# Fitting a helical minibinder to the pyrophosphatase YjhB

The binder covers a patch of strands and loops on YjhB, a NUDIX-family ADP-ribose pyrophosphatase from Aliicoccus persicus. This surface mixes charged side chains with an aromatic ring and a few aliphatic groups, and the 78-residue binder lays two helices across it.

Target sequence: MEYYKKLRAHIGTDPLILPGALAIITDSENRVLLQKRMSGLWGLPGGLMDLGESYEETVKREVYEETGMTLLEYDLMKVYSGKDQFVTEQNGDQYYAVVAVFIVQKYSGELVIDYEESLDMQFFSMSQLPEDLTARSVTFLEDYQAYMTGD

Starting binder sequence: NIDRDYEDALEEFKAAARELKGSPALEELAKLFLRIYDKYQALKSDENKGLPLSASAIAEFYEDIAVFREKAKEILSQ

This is the structural model for those sequences.
Amino acid sequence: MEYYKKLRAHIGTDPLILPGALAIITDSENRVLLQKRMSGLWGLPGGLMDLGESYEETVKREVYEETGMTLLEYDLMKVYSGKDQFVTEQNGDQYYAVVAVFIVQKYSGELVIDYEESLDMQFFSMSQLPEDLTARSVTFLEDYQAYMTGD
Amino acid sequence: NIDRDYEDALEEFKAAARELKGSPALEELAKLFLRIYDKYQALKSDENKGLPLSASAIAEFYEDIAVFREKAKEILSQ
Repeated sequence: MEYYKKLRAHIGTDPLILPGALAIITDSENRVLLQKRMSGLWGLPGGLMDLGESYEETVKREVYEETGMTLLEYDLMKVYSGKDQFVTEQNGDQYYAVVAVFIVQKYSGELVIDYEESLDMQFFSMSQLPEDLTARSVTFLEDYQAYMTGD
Repeated sequence: NIDRDYEDALEEFKAAARELKGSPALEELAKLFLRIYDKYQALKSDENKGLPLSASAIAEFYEDIAVFREKAKEILSQ
């Protein structure tokens, strides 16, 4: 947060390359946790890397901040980068994300929504994903399903 | 102007979220805000299609804002 704000103070809305980490968290019924951001779009929980963090530290910190949940066991599924990771925020901020997506096998704690960052958070059945899911999240979840079936 | 009034409500919700962090009352307030969000999106969908905005839909949007504001005032006064 502080690092991103410092960058924007110097560069304005011009494109940045920003590393981040996202988590695929499933419950005992194999439903995936999604976050409805202030834009109204659903996506995976997570966020941008702070100075000095590893991707693992980023995903653990962001999930804890957003949900109150502590990630205990997780594996890197894939790193996504390139032109398909371009984002323009509502305020005009532009960046290319370099995103590590983690599959979470074990976590502790109960969901407590941080309403400063999220309008809503819910576990969704993989067969009944919300209509306003971001295109990137559709890709991540399709890759997740292939990963879990060995395809 | 429904756009300005929606933005005001969103900023009010964000402010309440900061003030009430960790409070169970915030969940109820979030549900009320989501009703505003849903009605705003429906109005914007019609507007983007070039359809006239229903007077009753506009009235319901502003009624939800009023309900939200009353609840926010109640919670924040505790």

On the binder's first helix, F13 packs against the target's Y115 and L119, K14 against M38, A17 against Y115 and E116, and R18 against E116. In the following loop, the binder's K21 forms a salt bridge with that same glutamate. On its second helix, L26 and A30 meet the target's Y115, F33 meets L119, L34 meets K36 and D120, and Y37 meets K36 and G40.

All structures and effects on binding described here come from computation, and none from laboratory measurement. Each candidate makes one or more changes to the parent sequence, meaning the best binder so far, and is compared with it.

## Candidate 1: F33→W + L34→M

The model estimates that F33→W + L34→M greatly diminishes binding. In the parent sequence, these neighbors cover the target's L119, K36 and D120. Tryptophan is bulkier than phenylalanine and methionine is longer than leucine, so crowding is plausible. However, the model cannot place this candidate reliably, and neither change can be blamed alone.

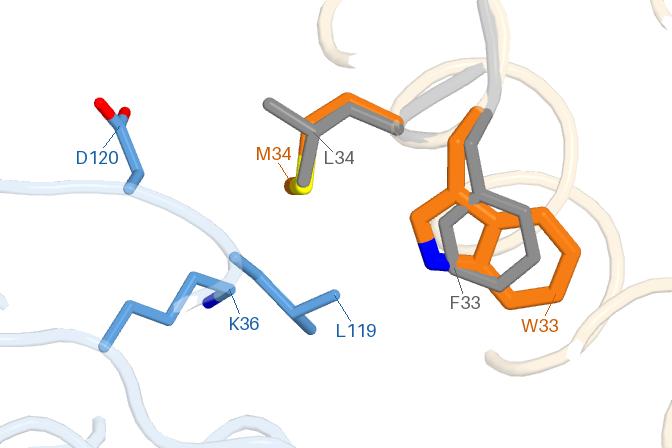
F33→W and L34→M are laid onto the parent's pose, with old side chains in gray, new ones in orange and the target's K36, L119 and D120 in blue. In every panel, a dashed line is a polar contact in that particular model; a bond that most other predictions lack is treated as absent in the text.

## Candidate 2: K14→H + L26→I

In the event of K14→H + L26→I, affinity for the target will probably decrease. Histidine lacks the flexible stem that lysine can lay against the target's M38, while isoleucine moves the branch of leucine closer to the backbone, altering the shape offered to the target's Y115. Either could matter, but the binding geometry is too uncertain to tell.

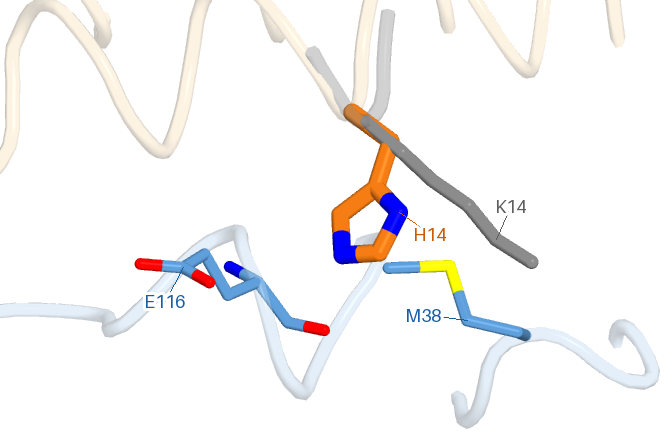
K14→H is shown beside the target's M38 and E116.

## Candidate 3: L26→T

Given L26→T, the model expects much weaker binding. No dependable arrangement of the complex emerges, but this time a single change is responsible. Leucine packs on the target's Y115, and threonine is shorter, more polar and less comfortable in a helix. The ring may need a partner with more nonpolar reach.

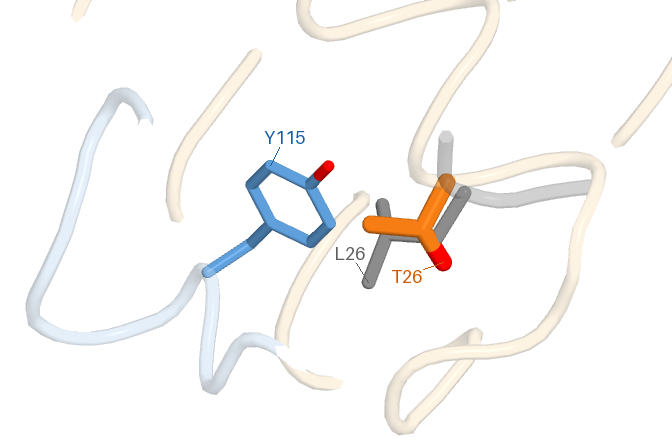
L26→T is shown beside the target's Y115.

## Candidate 4: A17→G + L26→I + A30→D

The A17→G + L26→I + A30→D candidate is predicted to engage the target far less strongly than the parent sequence does. All three original residues touch the target's Y115. Glycine removes a methyl group and loosens a helix, isoleucine reshapes a contact, and aspartate brings charge up to the ring. With no trustworthy model of the complex, these possible costs cannot be separated.

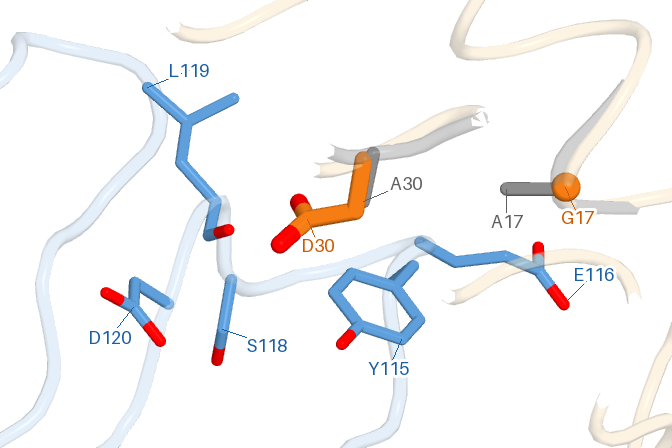
A17→G and A30→D are laid onto the parent's pose near the target's Y115, E116, S118, L119 and D120.

## Candidate 5: K14→D + F33→L

With K14→D + F33→L installed, the binder is expected to be markedly inferior. Aspartate shortens the side chain that rests on the target's M38 and brings negative charge near its E116. Leucine removes the ring that covers the target's L119. Both are plausible liabilities, although the model again leaves the binder's position unresolved.

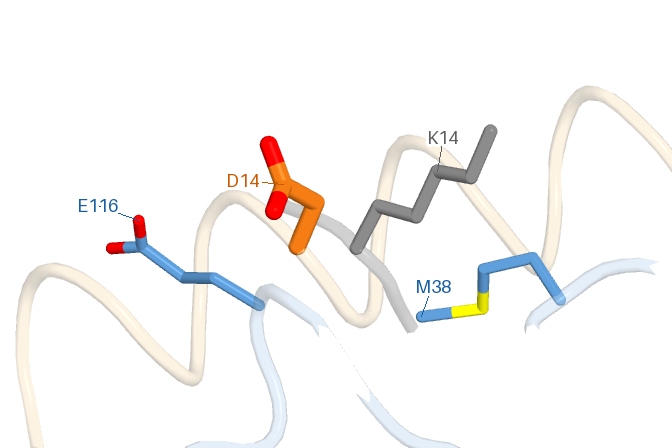
K14→D is shown with the target's M38 and E116.

## Candidate 6: A17→H + Y37→H

The model estimates that A17→H + Y37→H sharply reduces binding. One histidine puts a ring where only a methyl group meets the target's Y115 and E116. The other replaces the tyrosine lying on the target's K36 and G40. Crowding at binder position 17 is a reasonable guess, but there are no reliable contacts to confirm it. The starting binder remains the parent sequence.

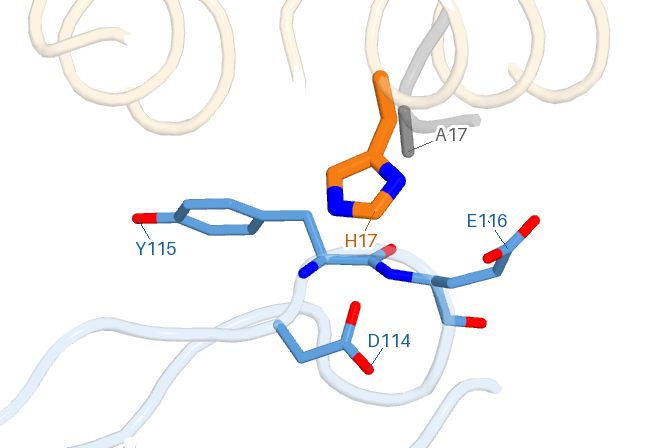
A17→H is shown near the target's D114, Y115 and E116.

## Candidate 7: L26→M

In the event of L26→M, affinity will probably increase substantially. Methionine packs on the target's Y115 just as leucine does, so the difference presumably lies in the quality of that contact. Its unbranched, flexible chain can settle along a ring, and sulfur interacts favorably with aromatic groups. This reading also fits the poor predictions for the shorter, branched threonine and isoleucine. The candidate becomes the parent sequence.

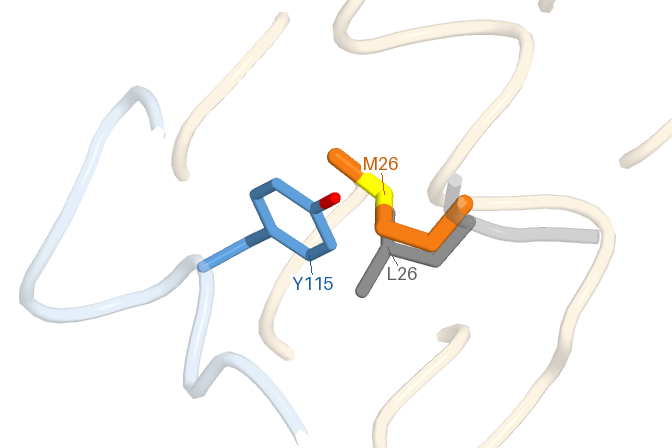
L26→M is shown beside the target's Y115.

## Candidate 8: L10→I

Given L10→I, the model expects diminished binding. Leucine only grazes the target's M38, and isoleucine makes no lasting contact with the target. In this parent sequence, moving the branch seems to withdraw an already marginal contact, so the change is set aside.

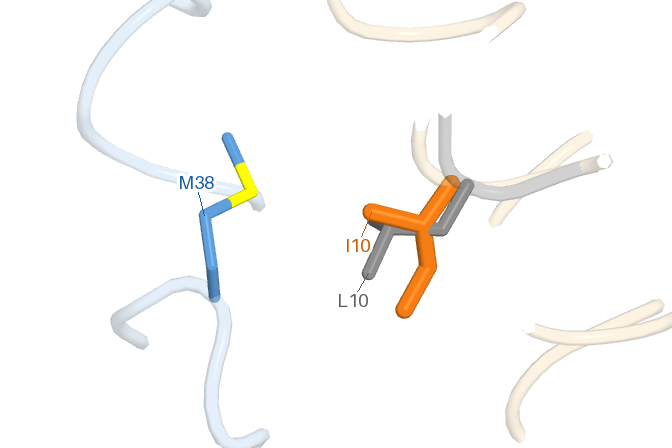
L10→I is shown near the target's M38.

## Candidate 9: L10→I + K14→R + E47→Y

The L10→I + K14→R + E47→Y candidate is predicted to bind less strongly than the parent sequence. Isoleucine again loses touch with the target's M38. Arginine forms a hydrogen bond to the backbone of the target's E116, in place of lysine's packing on M38. Binder position 47 makes no consistent contact as either residue. The new hydrogen bond is evidently not enough to carry the combination.

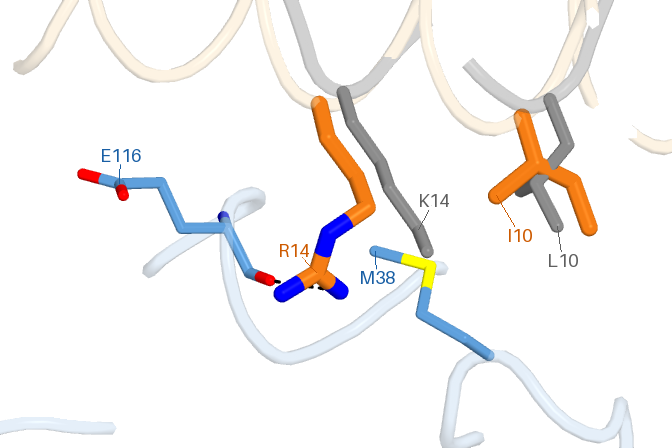
L10→I and K14→R are shown with the target's M38 and E116.

## Candidate 10: K14→R + Y37→S + Q41→R

With K14→R + Y37→S + Q41→R installed, the binder is expected to be superior. Arginine 14 keeps lysine's packing on the target's M38. Serine gives up tyrosine's packing on the target's K36 and G40, merely brushing G40 and L119. Where glutamine had no stable contact, arginine 41 lies against the target's G40, L41 and D132 and forms a salt bridge with D132.

Elsewhere, the binder's D38 gains a salt bridge with the target's K36, and its E27 packs on the target's Y115. Removing the tyrosine ring may make room for the new charged contacts, but no change is tested alone. All three pass into the parent sequence.

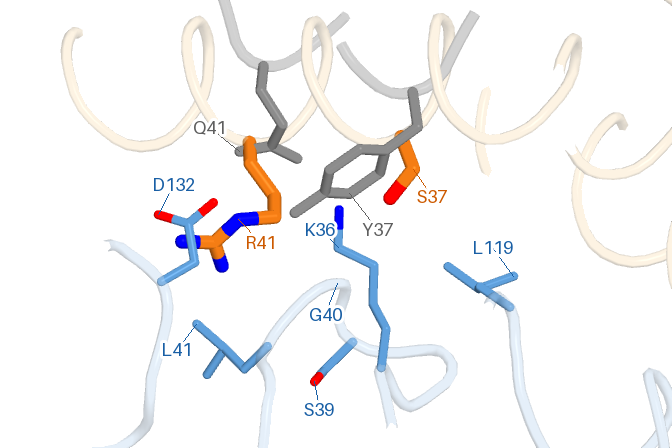
Y37→S and Q41→R are shown with the target's K36, S39, G40, L41, L119 and D132.

## Candidate 11: L10→I + L34→V

The model estimates that L10→I + L34→V greatly boosts binding. Leucine 34 touches the target's K36, L119 and D120, whereas the smaller valine keeps only K36. Isoleucine 10 now packs properly on the target's M38. The binder's F13 also reaches that methionine, and its Y6 forms a hydrogen bond to the methionine's backbone, although its R41 loses the salt bridge with the target's D132.

L10→I is unfavorable alone in an earlier parent, so its effect appears to depend on its surroundings. Perhaps less bulk on the second helix lets the first settle against the target's M38. Both changes are carried forward.

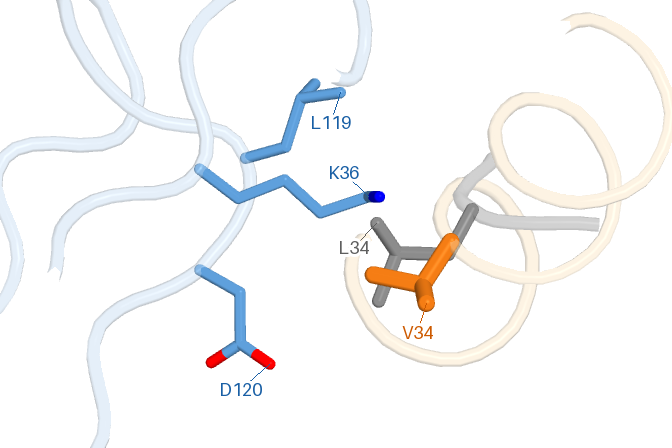
L34→V is shown with the target's K36, L119 and D120.

## Candidate 12: A30→V

In the event of A30→V, affinity will probably fall steeply. Valine still packs on the target's Y115, but contacts shift at a distance. The binder's Y6 meets the target's Q90 and its R14 meets E116, while its R41 loses a hydrogen bond to the backbone of the target's S39. Two extra methyl groups in a tight space may be enough to displace the binder.

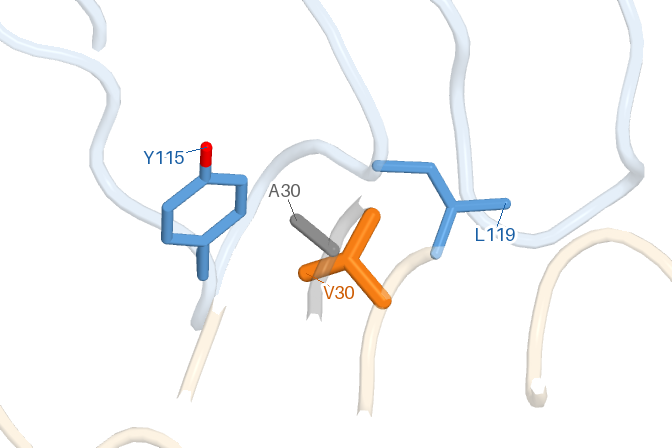
A30→V is shown with the target's Y115 and L119.

## Candidate 13: M26→R

Given M26→R, the model expects weaker binding. Arginine is also long and flexible, and it keeps the packing on the target's Y115. The binder's Y40 gains contact with the target's Q90, while its A17 loses contact with E116. Length alone seems insufficient here, and an uncharged tip probably suits the ring's surroundings better.

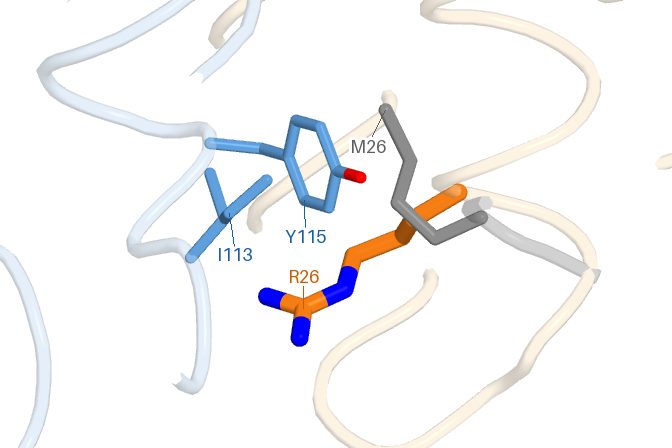
M26→R is shown with the target's I113 and Y115.

## Candidate 14: E7→K + R18→K + A30→L

The E7→K + R18→K + A30→L candidate is predicted to engage the target much less strongly than the parent sequence does. In the parent, E7 packs on and hydrogen-bonds to the target's Q90, R18 forms a salt bridge with the target's E116, and A30 sits against the target's Y115. The candidate cannot be positioned with confidence. Crowding by leucine would agree with the valine result, but either lysine could contribute.

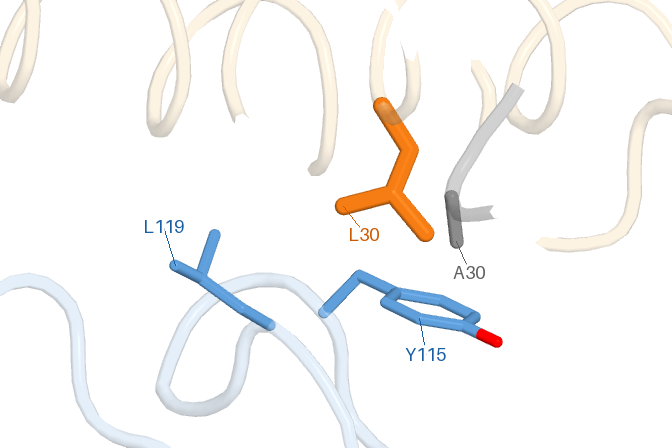
A30→L is shown with the target's Y115 and L119.

## Candidate 15: A17→V

With A17→V installed, the binder is expected to be inferior. Valine retains both of alanine's partners, the target's Y115 and E116. However, the binder's R18 stops packing on that glutamate, while its V34 picks up the target's L119. The added bulk may nudge the first helix out of its seat, as histidine might in candidate 6.

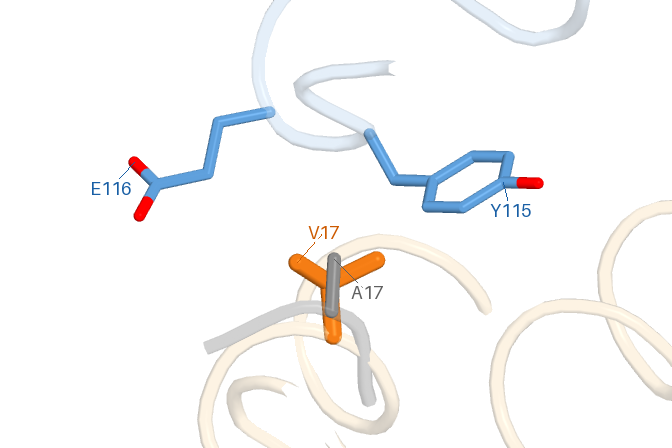
A17→V is shown with the target's Y115 and E116.

## Candidate 16: V34→M

The model estimates that V34→M severely diminishes binding. Methionine extends beyond the target's K36 to L119 and D120, as leucine once did. The binder's R41 regains its salt bridge with the target's D132 but loses its hydrogen bond to the S39 backbone. More contacts need not mean a better fit, and a long side chain here may prop the helix away from its preferred position.

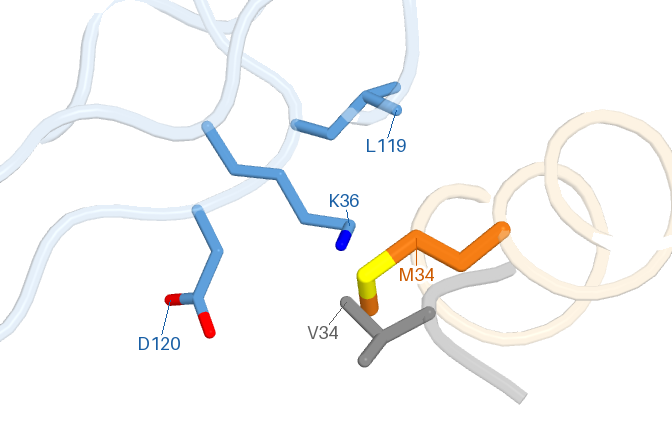
V34→M is shown with the target's K36, L119 and D120.

## Candidate 17: E27→P

In the event of E27→P, affinity will probably stay about the same. Glutamate only skims the target's Y115, while proline packs against it. Proline usually disrupts helices, but this position lies near the start of the binder's second helix, where it is more easily tolerated. The added contact brings no clear predicted benefit, and the parent keeps E27.

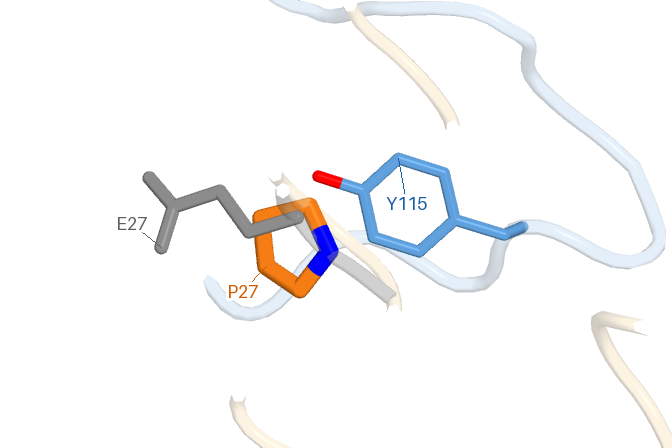
E27→P is shown beside the target's Y115.

## Candidate 18: I10→M + R18→E

Given I10→M + R18→E, the model expects greatly diminished binding. Methionine makes only glancing contact with the target's M38, where isoleucine packs well. Glutamate replaces the salt bridge to the target's E116 with two nearby negative charges. The binder's R41 again trades its hydrogen bond to the target's S39 for the D132 salt bridge. Repulsion and looser packing probably both contribute, in unknown proportions.

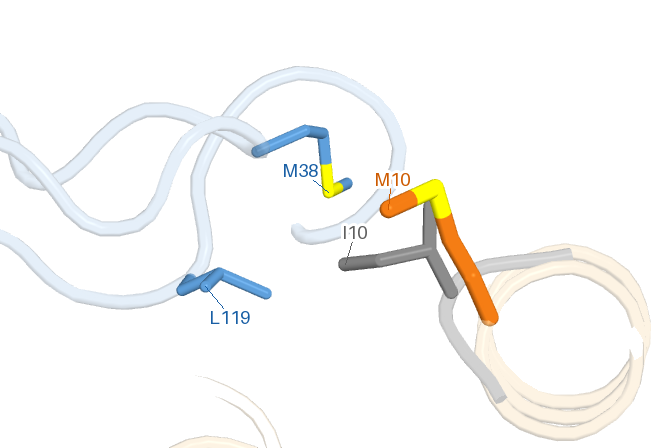
I10→M is shown with the target's M38 and L119.

## The resulting binder

The best design is candidate 11, which differs from the start by L10→I + K14→R + L26→M + L34→V + Y37→S + Q41→R. Its interface is modelled with confidence, and its predicted binding is far better than that of the starting binder.

Final binder sequence: NIDRDYEDAIEEFRAAARELKGSPAMEELAKLFVRISDKYRALKSDENKGLPLSASAIAEFYEDIAVFREKAKEILSQ

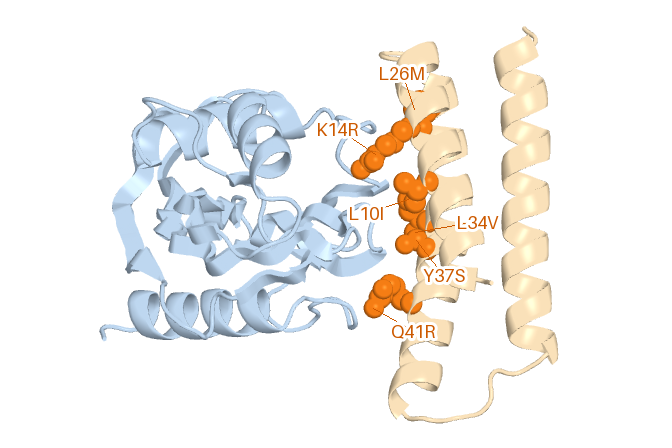
The whole final complex is shown with the target in pale blue, the binder in pale orange and the side chains that differ from the start as orange spheres.

## What this target wants from a binder

The predictions favor close nonpolar packing around the target's Y115, M38 and L119. For Y115, the preferred binder residues are a flexible, uncharged methionine at 26 and small alanines at 17 and 30. The target's M38 is covered by the binder's I10, F13 and R14, with a backbone hydrogen bond from Y6, although isoleucine appears in a favorable candidate only alongside V34. The binder's F13 and F33 supply aromatic cover for L119, and a compact valine at 34 meets the target's K36.

Around this core, the favored design pairs the binder's R18 with the target's E116, D38 with K36, and E7 with Q90. With a small serine at binder position 37, its R41 lies along the target's G40, L41 and D132 and hydrogen-bonds to the S39 backbone. That hydrogen bond disappears in several poorly rated candidates, and regaining the D132 salt bridge does not rescue those that do so.

The predictions argue against extra bulk at binder positions 17 and 30, a long side chain at 34, a short polar or charged residue in place of M26, and probably negative charge facing the target's E116. Throughout, they favor side chains that fit the available space over those that simply touch more of the target.